# Mutating a nanobody against a Rothia DUF2218 protein

The starting design was a nanobody (VHH) modelled against a mostly helical surface of a DUF2218 domain-containing protein from Rothia. All structures and binding effects here came from computation, not experiment.

Target: MSDSAYPALETLTARSRALVATDRPARYAKQLASHFGHKILAEEIADGHRLTFNRDGNFGGYADILVQPLDGADRLILHVYAEDAEKRERLEQVVGGHLERFGEKDGLVVTFTPGD

Starting nanobody: QVQLAESGGGLVQAGGSLRLSCAASGRTDGLFTMGWFRQAPGKERDFVAGIQFFDDETYYADSVKGRFTITRDNYKNTLYLQMDSLKPEDTAVYYCKGYTMSDRDGGIEEVWGQGTLVTVSS

The two are predicted to dock like this:
């Protein structure tokens, strides 16, 4: 049961998803969750972590970092949930940008597609 | 703010060694990756070596693998590049680079040092 100091996920209609191509999905998922968890709330959820972006009462949205099996291999999947397109795009830039820097040697590219 | 200062460059004969240092100062708690780049005369700036602070994973350009070693000292906030078996083609200005998470907006800020010249004579 979520600690609902923050908006319920189902009320957030600006959404996007990225399927990140990597041979090391768990390693990058852990790095991403650890990295942001020093500054913001990071909670365990099914298959990964939920980051809650809230800066001085300004709710920026959620980012879910998931490792899920797909076609016989674990995959790194990011979901962004926000109140509007501007906030969604900001989270995409922040989360995707950090992950691309973490995976620079592997040539990671993070591309979000709007939608659930 | 993070500031980076390189030292240790100089003139060395082919086959020799140098150790470069990069001292990080200021708000270093946000740094998550550091590395070395180099720019030879008339060339673009090229990656040399990097280190991820998360697990100290290191990585190298193919041209320096086996000859160069990147390390860091957390207590002194200093990044090192040990350069062995130097070749004339290693002649370049070597730059230290860091990536830090901005406290302002959570974005990424790049920080560069001013560079240190390494000259490898034949």
């Amino acid at each position: 049961m979520s600690d609902s100091a923050y908006p319920a996920l189902e009320t957030l209609t600006a959404r996007s998803r990225a399927l990140v191509a990597t041979d090391r999905p768990a390693r990058y998922a852990k790095q991403l969750a650890s990295h942001f968890g020093h500054k913001i709330l990071a909670e365990e959820i099914a298959d990964g972590h939920r980051l809650t972006f809230n800066r001085d009462g300004n709710f920026g949205g959620y980012a879910d970092i998931l490792v899920q099996p797909l076609d016989g291999a674990d995959r790194l999947i990011l979901h962004v949930y926000a109140e509007d397109a501007e906030k969604r795009e900001r989270l995409e830039q922040v989360v995707g940008g950090h992950l691309e820097r973490f995976g620079e040697k592997d040539g990671l590219v993070v591309t979000f597609t709007p939608g659930d | 703010q993070v500031q980076l200062a390189e030292s240790g460059g100089g003139l060395v004969q082919a086959g020799g060694s140098l150790r470069l240092s990069c001292a990080a100062s200021g708000r270093t708690d946000g740094l998550f990756t550091m590395g070395w780049f180099r720019q030879a005369p008339g060339k673009e700036r090229d990656f040399v070596a990097g280190i991820q602070f998360f697990d100290d994973e290191t990585y190298y350009a193919d041209s320096v693998k086996g000859r160069f070693t990147i390390t860091r000292d957390n207590y002194k906030n200093t990044l090192y590049l040990q350069m062995d078996s130097l070749k004339p083609e290693d002649t370049a200005v070597y730059y230290c680079k860091g990536y830090t998470m901005s406290d302002r907006d959570g974005g990424i800020e790049e920080v560069w040092g001013q560079g240190t010249l390494v000259t490898v004579s034949s």

Numbering is sequential along each chain, with no antibody scheme. In CDR1, Phe32 rested against target His35, His98, Arg101 and Phe102. CDR2 placed Gln52 and Phe54 by target Gln31, while Asp55 and Glu57 paired with target Arg27. CDR3 set Tyr99, Met101 and Ile108 against the helices and reached target Arg55 and Arg90. Each trial modified the template, meaning the best design so far.

## Trial 1: Tyr59Arg and Met101Gln

Tyr59 in CDR2 leaned on target Lys105, and Met101 lay against target His35, Phe36, Lys39 and His98. Predicted binding after both mutations was stronger, and this became the template.

Arg59 kept the Lys105 contact and formed a salt bridge with target Asp106, despite nearby target Arg24. Gln101 hydrogen-bonded to both histidines, and Tyr99 to target Glu104. Binder Asp103 lost its bridge to Lys39, and Gly106 its backbone bond to His98. The new polar contacts probably outweighed these losses, though neither mutation could be credited alone.

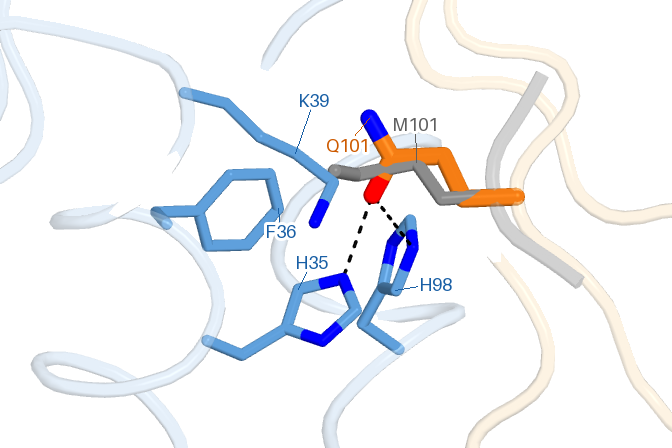
Met101Gln, with the old side chain gray, the new one orange, and target His35, Phe36, Lys39 and His98 blue. Dashes in these pictures mark polar contacts in a single prediction; the text follows the consensus of the predictions, so the two can differ.

## Trial 2: Gln52Glu and Arg104Gln

Gln52 hydrogen-bonded to target Gln31 and the backbone of target Phe102, while the backbone of CDR3's Arg104 bonded to target Arg55. The variant was predicted to bind far less avidly than the template and was dropped.

Gln104 preserved the backbone bond, but Glu52 only grazed its former partners, and Ile108 left target Gly97. Glutamate lacks glutamine's side-chain hydrogen-bond donor, making position 52 the likelier cause.

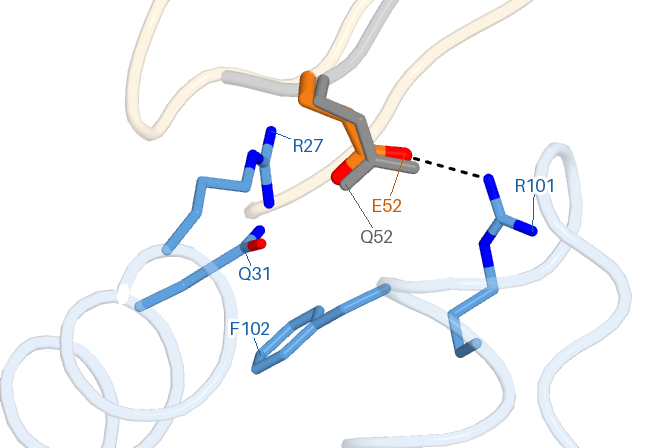
Gln52Glu with target Arg27, Gln31, Arg101 and Phe102.

## Trial 3: Tyr99Gln

Tyr99 lay against target Arg101 and Glu104, hydrogen-bonding to the latter. Computed binding trailed the template's by a wide margin, so tyrosine stayed.

No reliable binding geometry emerged. Glutamine can hydrogen-bond, but it probably could not replace the broad ring alongside the arginine.

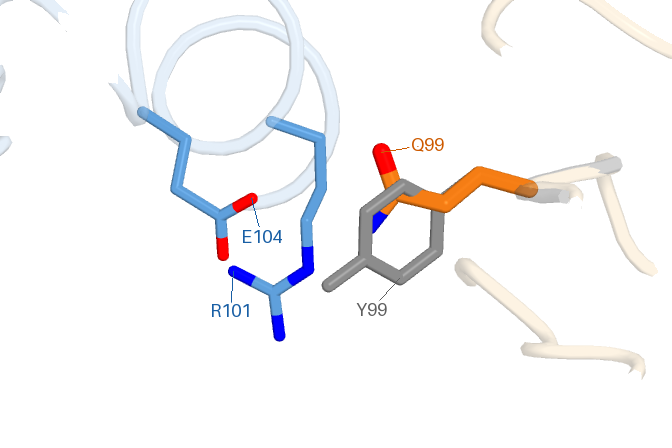
Tyr99Gln laid onto the earlier pose, with target Arg101 and Glu104.

## Trial 4: Phe54Val and Arg104Tyr

Phe54 covered target Lys30, Gln31 and Ser34, and Arg104 held target Arg55 through its backbone. With these mutations, binding was expected to be much poorer, and neither was kept.

The nanobody could not be placed with confidence. Valine may have been too short to cover that stretch of helix, although the tyrosine could also have contributed.

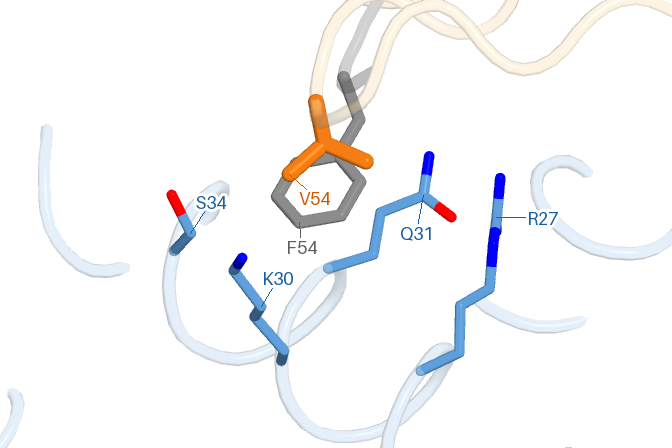
Phe54Val with target Arg27, Lys30, Gln31 and Ser34.

## Trial 5: Phe54Thr and Gln101Tyr

Phe54 sat on the helix around target Gln31, while Gln101 hydrogen-bonded to target His35 and His98. Modelled binding afterward was far weaker, leaving the template unchanged.

The complex was too uncertain to read contacts from. Lost ring surface at 54, crowding at 101, or both could have been responsible.

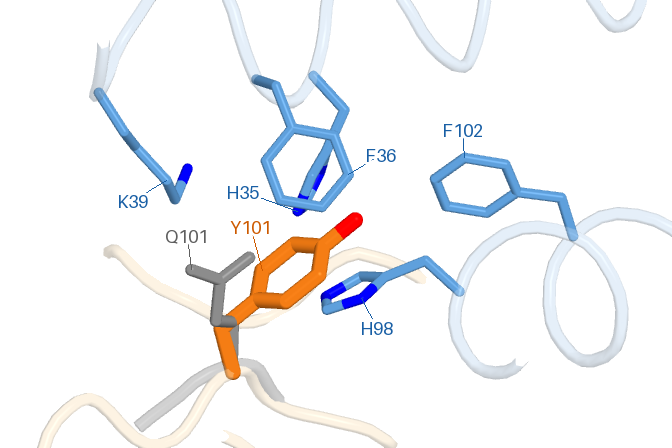
Gln101Tyr overlaid on the earlier pose, with target His35, Phe36, Lys39, His98 and Phe102.

## Trial 6: Thr33Asn and Glu57Arg

Thr33 in CDR1 had no consistent partner, whereas Glu57 formed salt bridges with target Arg24 and Arg27. This variant was predicted to bind much less avidly and was discarded.

It gave no dependable pose. Putting a positive charge beside those arginines plausibly turned attraction into repulsion, though an effect of Asn33 could not be excluded.

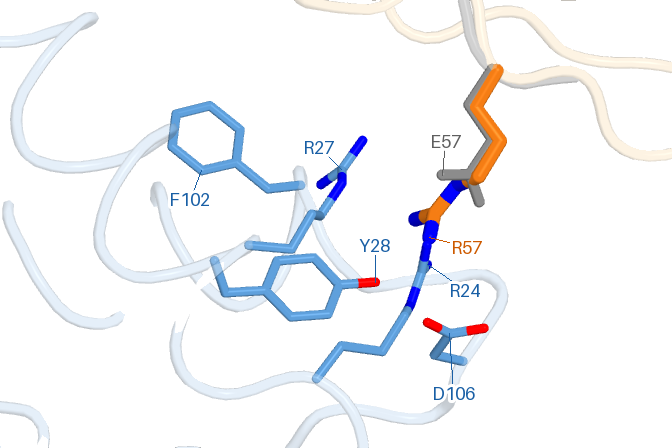
Glu57Arg laid onto the earlier pose, near target Arg24, Arg27 and Asp106.

## Trial 7: Ile108Val

Ile108 touched target Gly97, His98 and Arg101. Computed binding by the variant surpassed the template's, and Val108 was carried forward.

Valine, also branched and hydrophobic but one carbon smaller, retained His98 and Arg101 and gained no partner. The contacts did not explain the improvement.

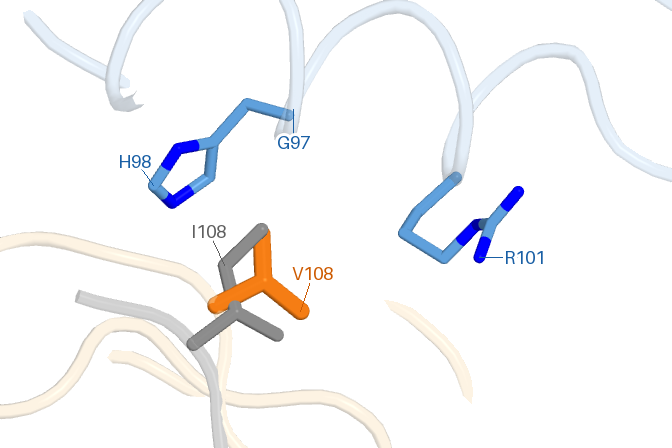
Ile108Val with target Gly97, His98 and Arg101.

## Trial 8: Phe32Tyr

Phe32 nestled among target His35, His98, Arg101 and Phe102. With tyrosine there, binding was expected to be far poorer, so phenylalanine remained.

The model settled on no trustworthy placement. Since tyrosine adds only a hydroxyl, the site may have lacked room or a hydrogen-bond partner for it.

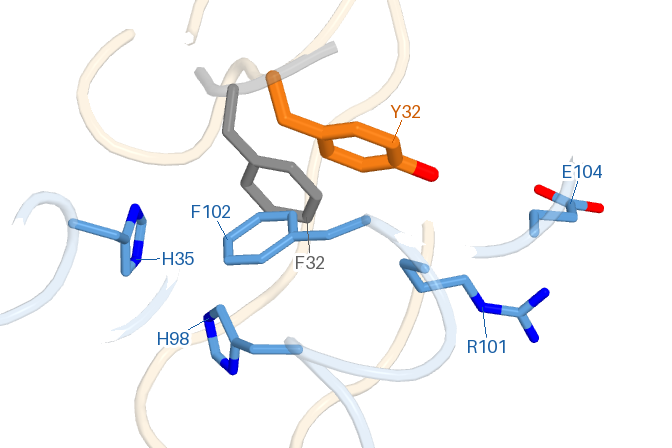
Phe32Tyr with target His35, His98, Arg101, Phe102 and Glu104.

## Trial 9: Gln52Asp

Gln52 still hydrogen-bonded to target Gln31 and the Phe102 backbone. Predicted binding after this mutation was much weaker, and the template stood.

New contacts could not be assigned reliably. Aspartate is shorter and, like glutamate, cannot normally donate a hydrogen bond to a backbone carbonyl, which again suggested that the amide mattered.

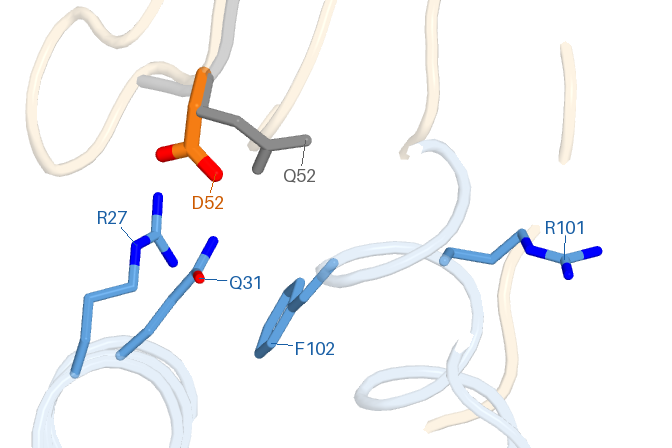
Gln52Asp overlaid on the earlier pose, with target Arg27, Gln31, Arg101 and Phe102.

## Trial 10: Gly30Ala

Gly30 in CDR1 just brushed target His35 and Lys39. The variant was predicted to bind about as well as the template, which was retained.

Ala30 made no lasting contact, so the added methyl probably had little to gain or disturb at this edge of the interface.

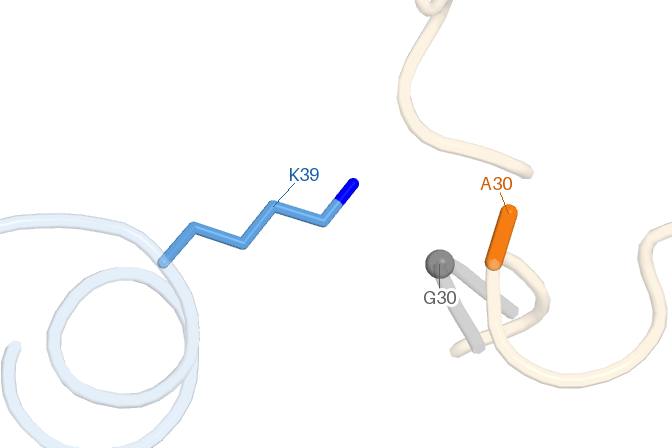
Gly30Ala with target Lys39.

## Trial 11: Phe54Tyr

The Phe54 ring spanned target Lys30, Gln31 and Ser34. Modelled binding fell far behind the template's, and the mutation was set aside.

No convincing complex resulted. An aromatic ring was apparently not sufficient, perhaps because the hydroxyl added length and polarity where neither fitted.

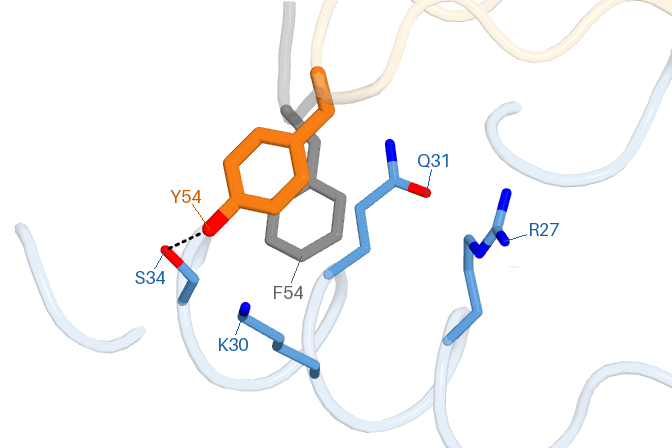
Phe54Tyr with target Arg27, Lys30, Gln31 and Ser34.

## Trial 12: Gln52Tyr and Gln101Leu

Gln52 bonded to target Gln31 and Phe102, while Gln101 now hydrogen-bonded to target His35 and rested on His98. With both replaced, binding was expected to be much poorer, so the glutamines stayed.

The pose was unresolved. Leucine's side chain cannot hydrogen-bond, and tyrosine would struggle to reproduce an amide's geometry, so either could have hurt.

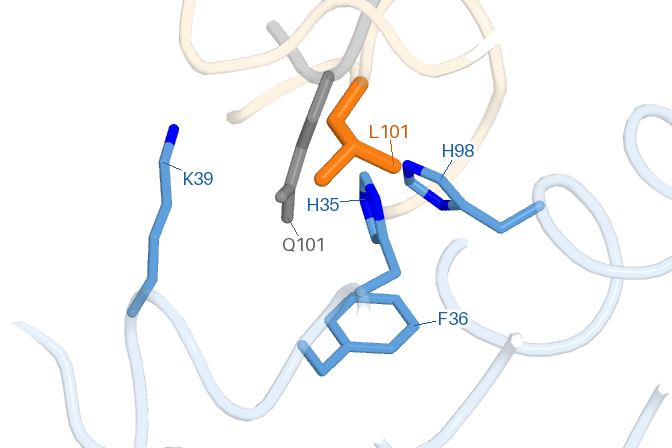
Gln101Leu laid onto the earlier pose, with target His35, Phe36, Lys39 and His98.

## Trial 13: Gly106Asp

Gly106 in CDR3 made only glancing contact with target Arg55, Val94 and His98. Predicted binding after the mutation was stronger, and the variant became the template.

The binder's new Asp106 formed a salt bridge with Arg55 and settled against Val94. It likely helped by bringing a complementary charge to a position that had offered no side chain.

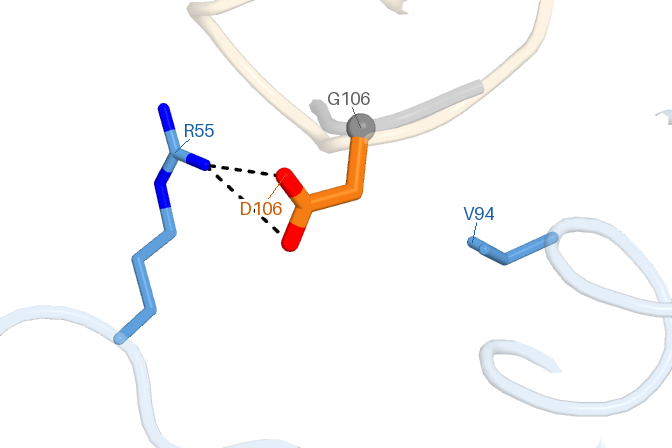
Gly106Asp with target Arg55 and Val94.

## Trial 14: Phe54Leu

Phe54 continued to cover target Lys30, Gln31 and Ser34. The leucine variant was predicted to bind less avidly than the template and was not adopted.

Leu54 touched only Gln31. Its hydrophobic bulk probably substituted for part of the ring, consistent with a milder loss than in the earlier variants at this position.

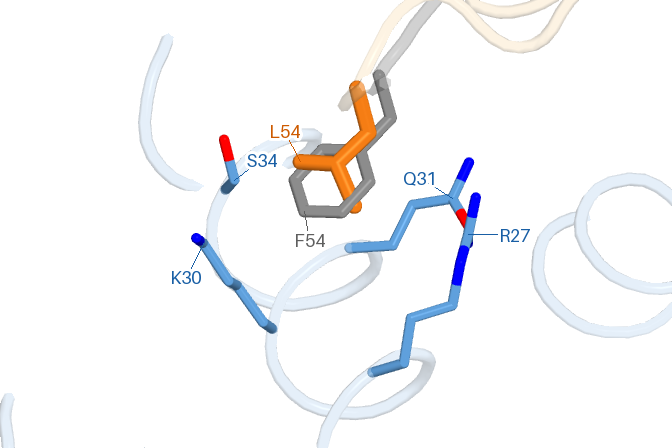
Phe54Leu with target Arg27, Lys30, Gln31 and Ser34.

## Trial 15: Tyr99Val and Gly107Pro

In CDR3, Tyr99 leaned on target Arg101, and Gly107 skimmed target Arg90, Val94 and His98. Computed binding lagged far behind the template's, and both mutations were dropped.

There was no reliable pose to inspect. Valine removed the ring, as glutamine had, and proline may also have distorted the loop by restricting its backbone.

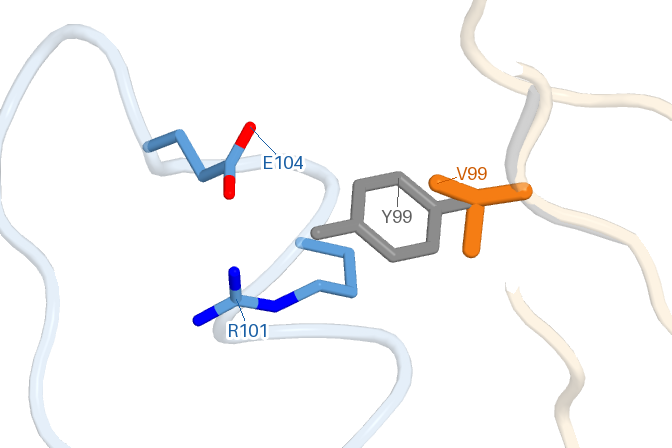
Tyr99Val overlaid on the earlier pose, with target Arg101 and Glu104.

## Trial 16: Phe32Met and Phe54Glu

Phe32 contacted target His35, His98, Arg101 and Phe102, and Phe54 contacted target Lys30, Gln31 and Ser34. With these mutations, binding was expected to be far poorer, and the template was kept.

The binding geometry was uncertain. Losing both rings probably removed much of the close packing, though their shares could not be separated.

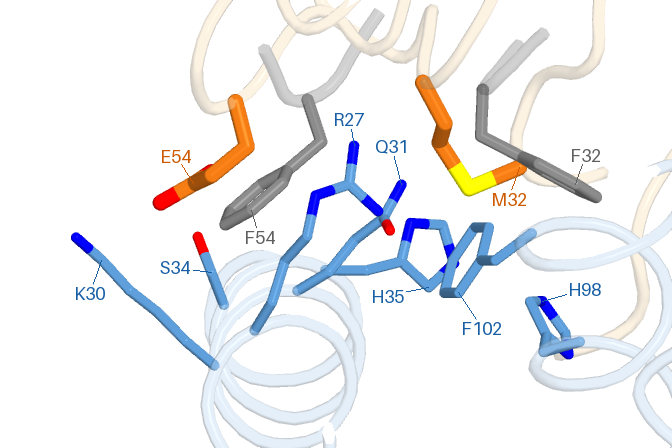
Phe32Met and Phe54Glu near target Lys30, Gln31, Ser34, His35, His98 and Phe102.

## The final design: Tyr59Arg, Met101Gln, Gly106Asp and Ile108Val

The best design came from trial 13 and was predicted to bind far better than the start.

Final nanobody: QVQLAESGGGLVQAGGSLRLSCAASGRTDGLFTMGWFRQAPGKERDFVAGIQFFDDETRYADSVKGRFTITRDNYKNTLYLQMDSLKPEDTAVYYCKGYTQSDRDDGVEEVWGQGTLVTVSS

Its interface was modelled with confidence. Here Arg59 paired with target Glu104, Asp103 again bridged to target Lys39, and Val108 reached target Gly97, so some contacts varied between models.

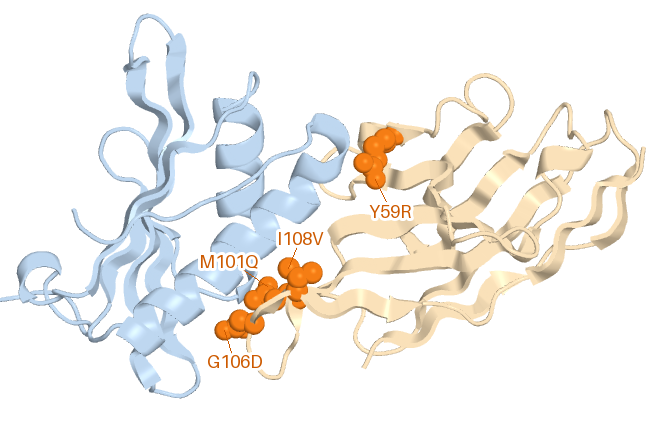
The whole final complex, with the target pale blue, the binder pale orange, and side chains that differ from the start as orange spheres.

## What this target wants from a binder

The predictions favored an aromatic core on the binder: Phe32 between target His35 and His98, Phe54 across the helix at target Gln31, and Tyr99 beside target Arg101. They also favored a neutral amide at binder position 52 and valine over isoleucine at 108. Gln101 by the histidines and Arg59 by the acidic residues flanking target Lys105 were supported as a pair.

Around this core, the favored design met positive target residues with acidic side chains: Asp55 and Glu57 at the target's Arg24 and Arg27 patch, Asp103 at target Lys39, and Asp106 at target Arg55. Only the last was tested alone.

The predictions argued against adding a hydroxyl at binder position 32 or 54, giving up the ring at 54 or 99, or putting an acid at 52. Arginine at 57 and proline at 107 also looked risky, although each appeared only alongside another mutation.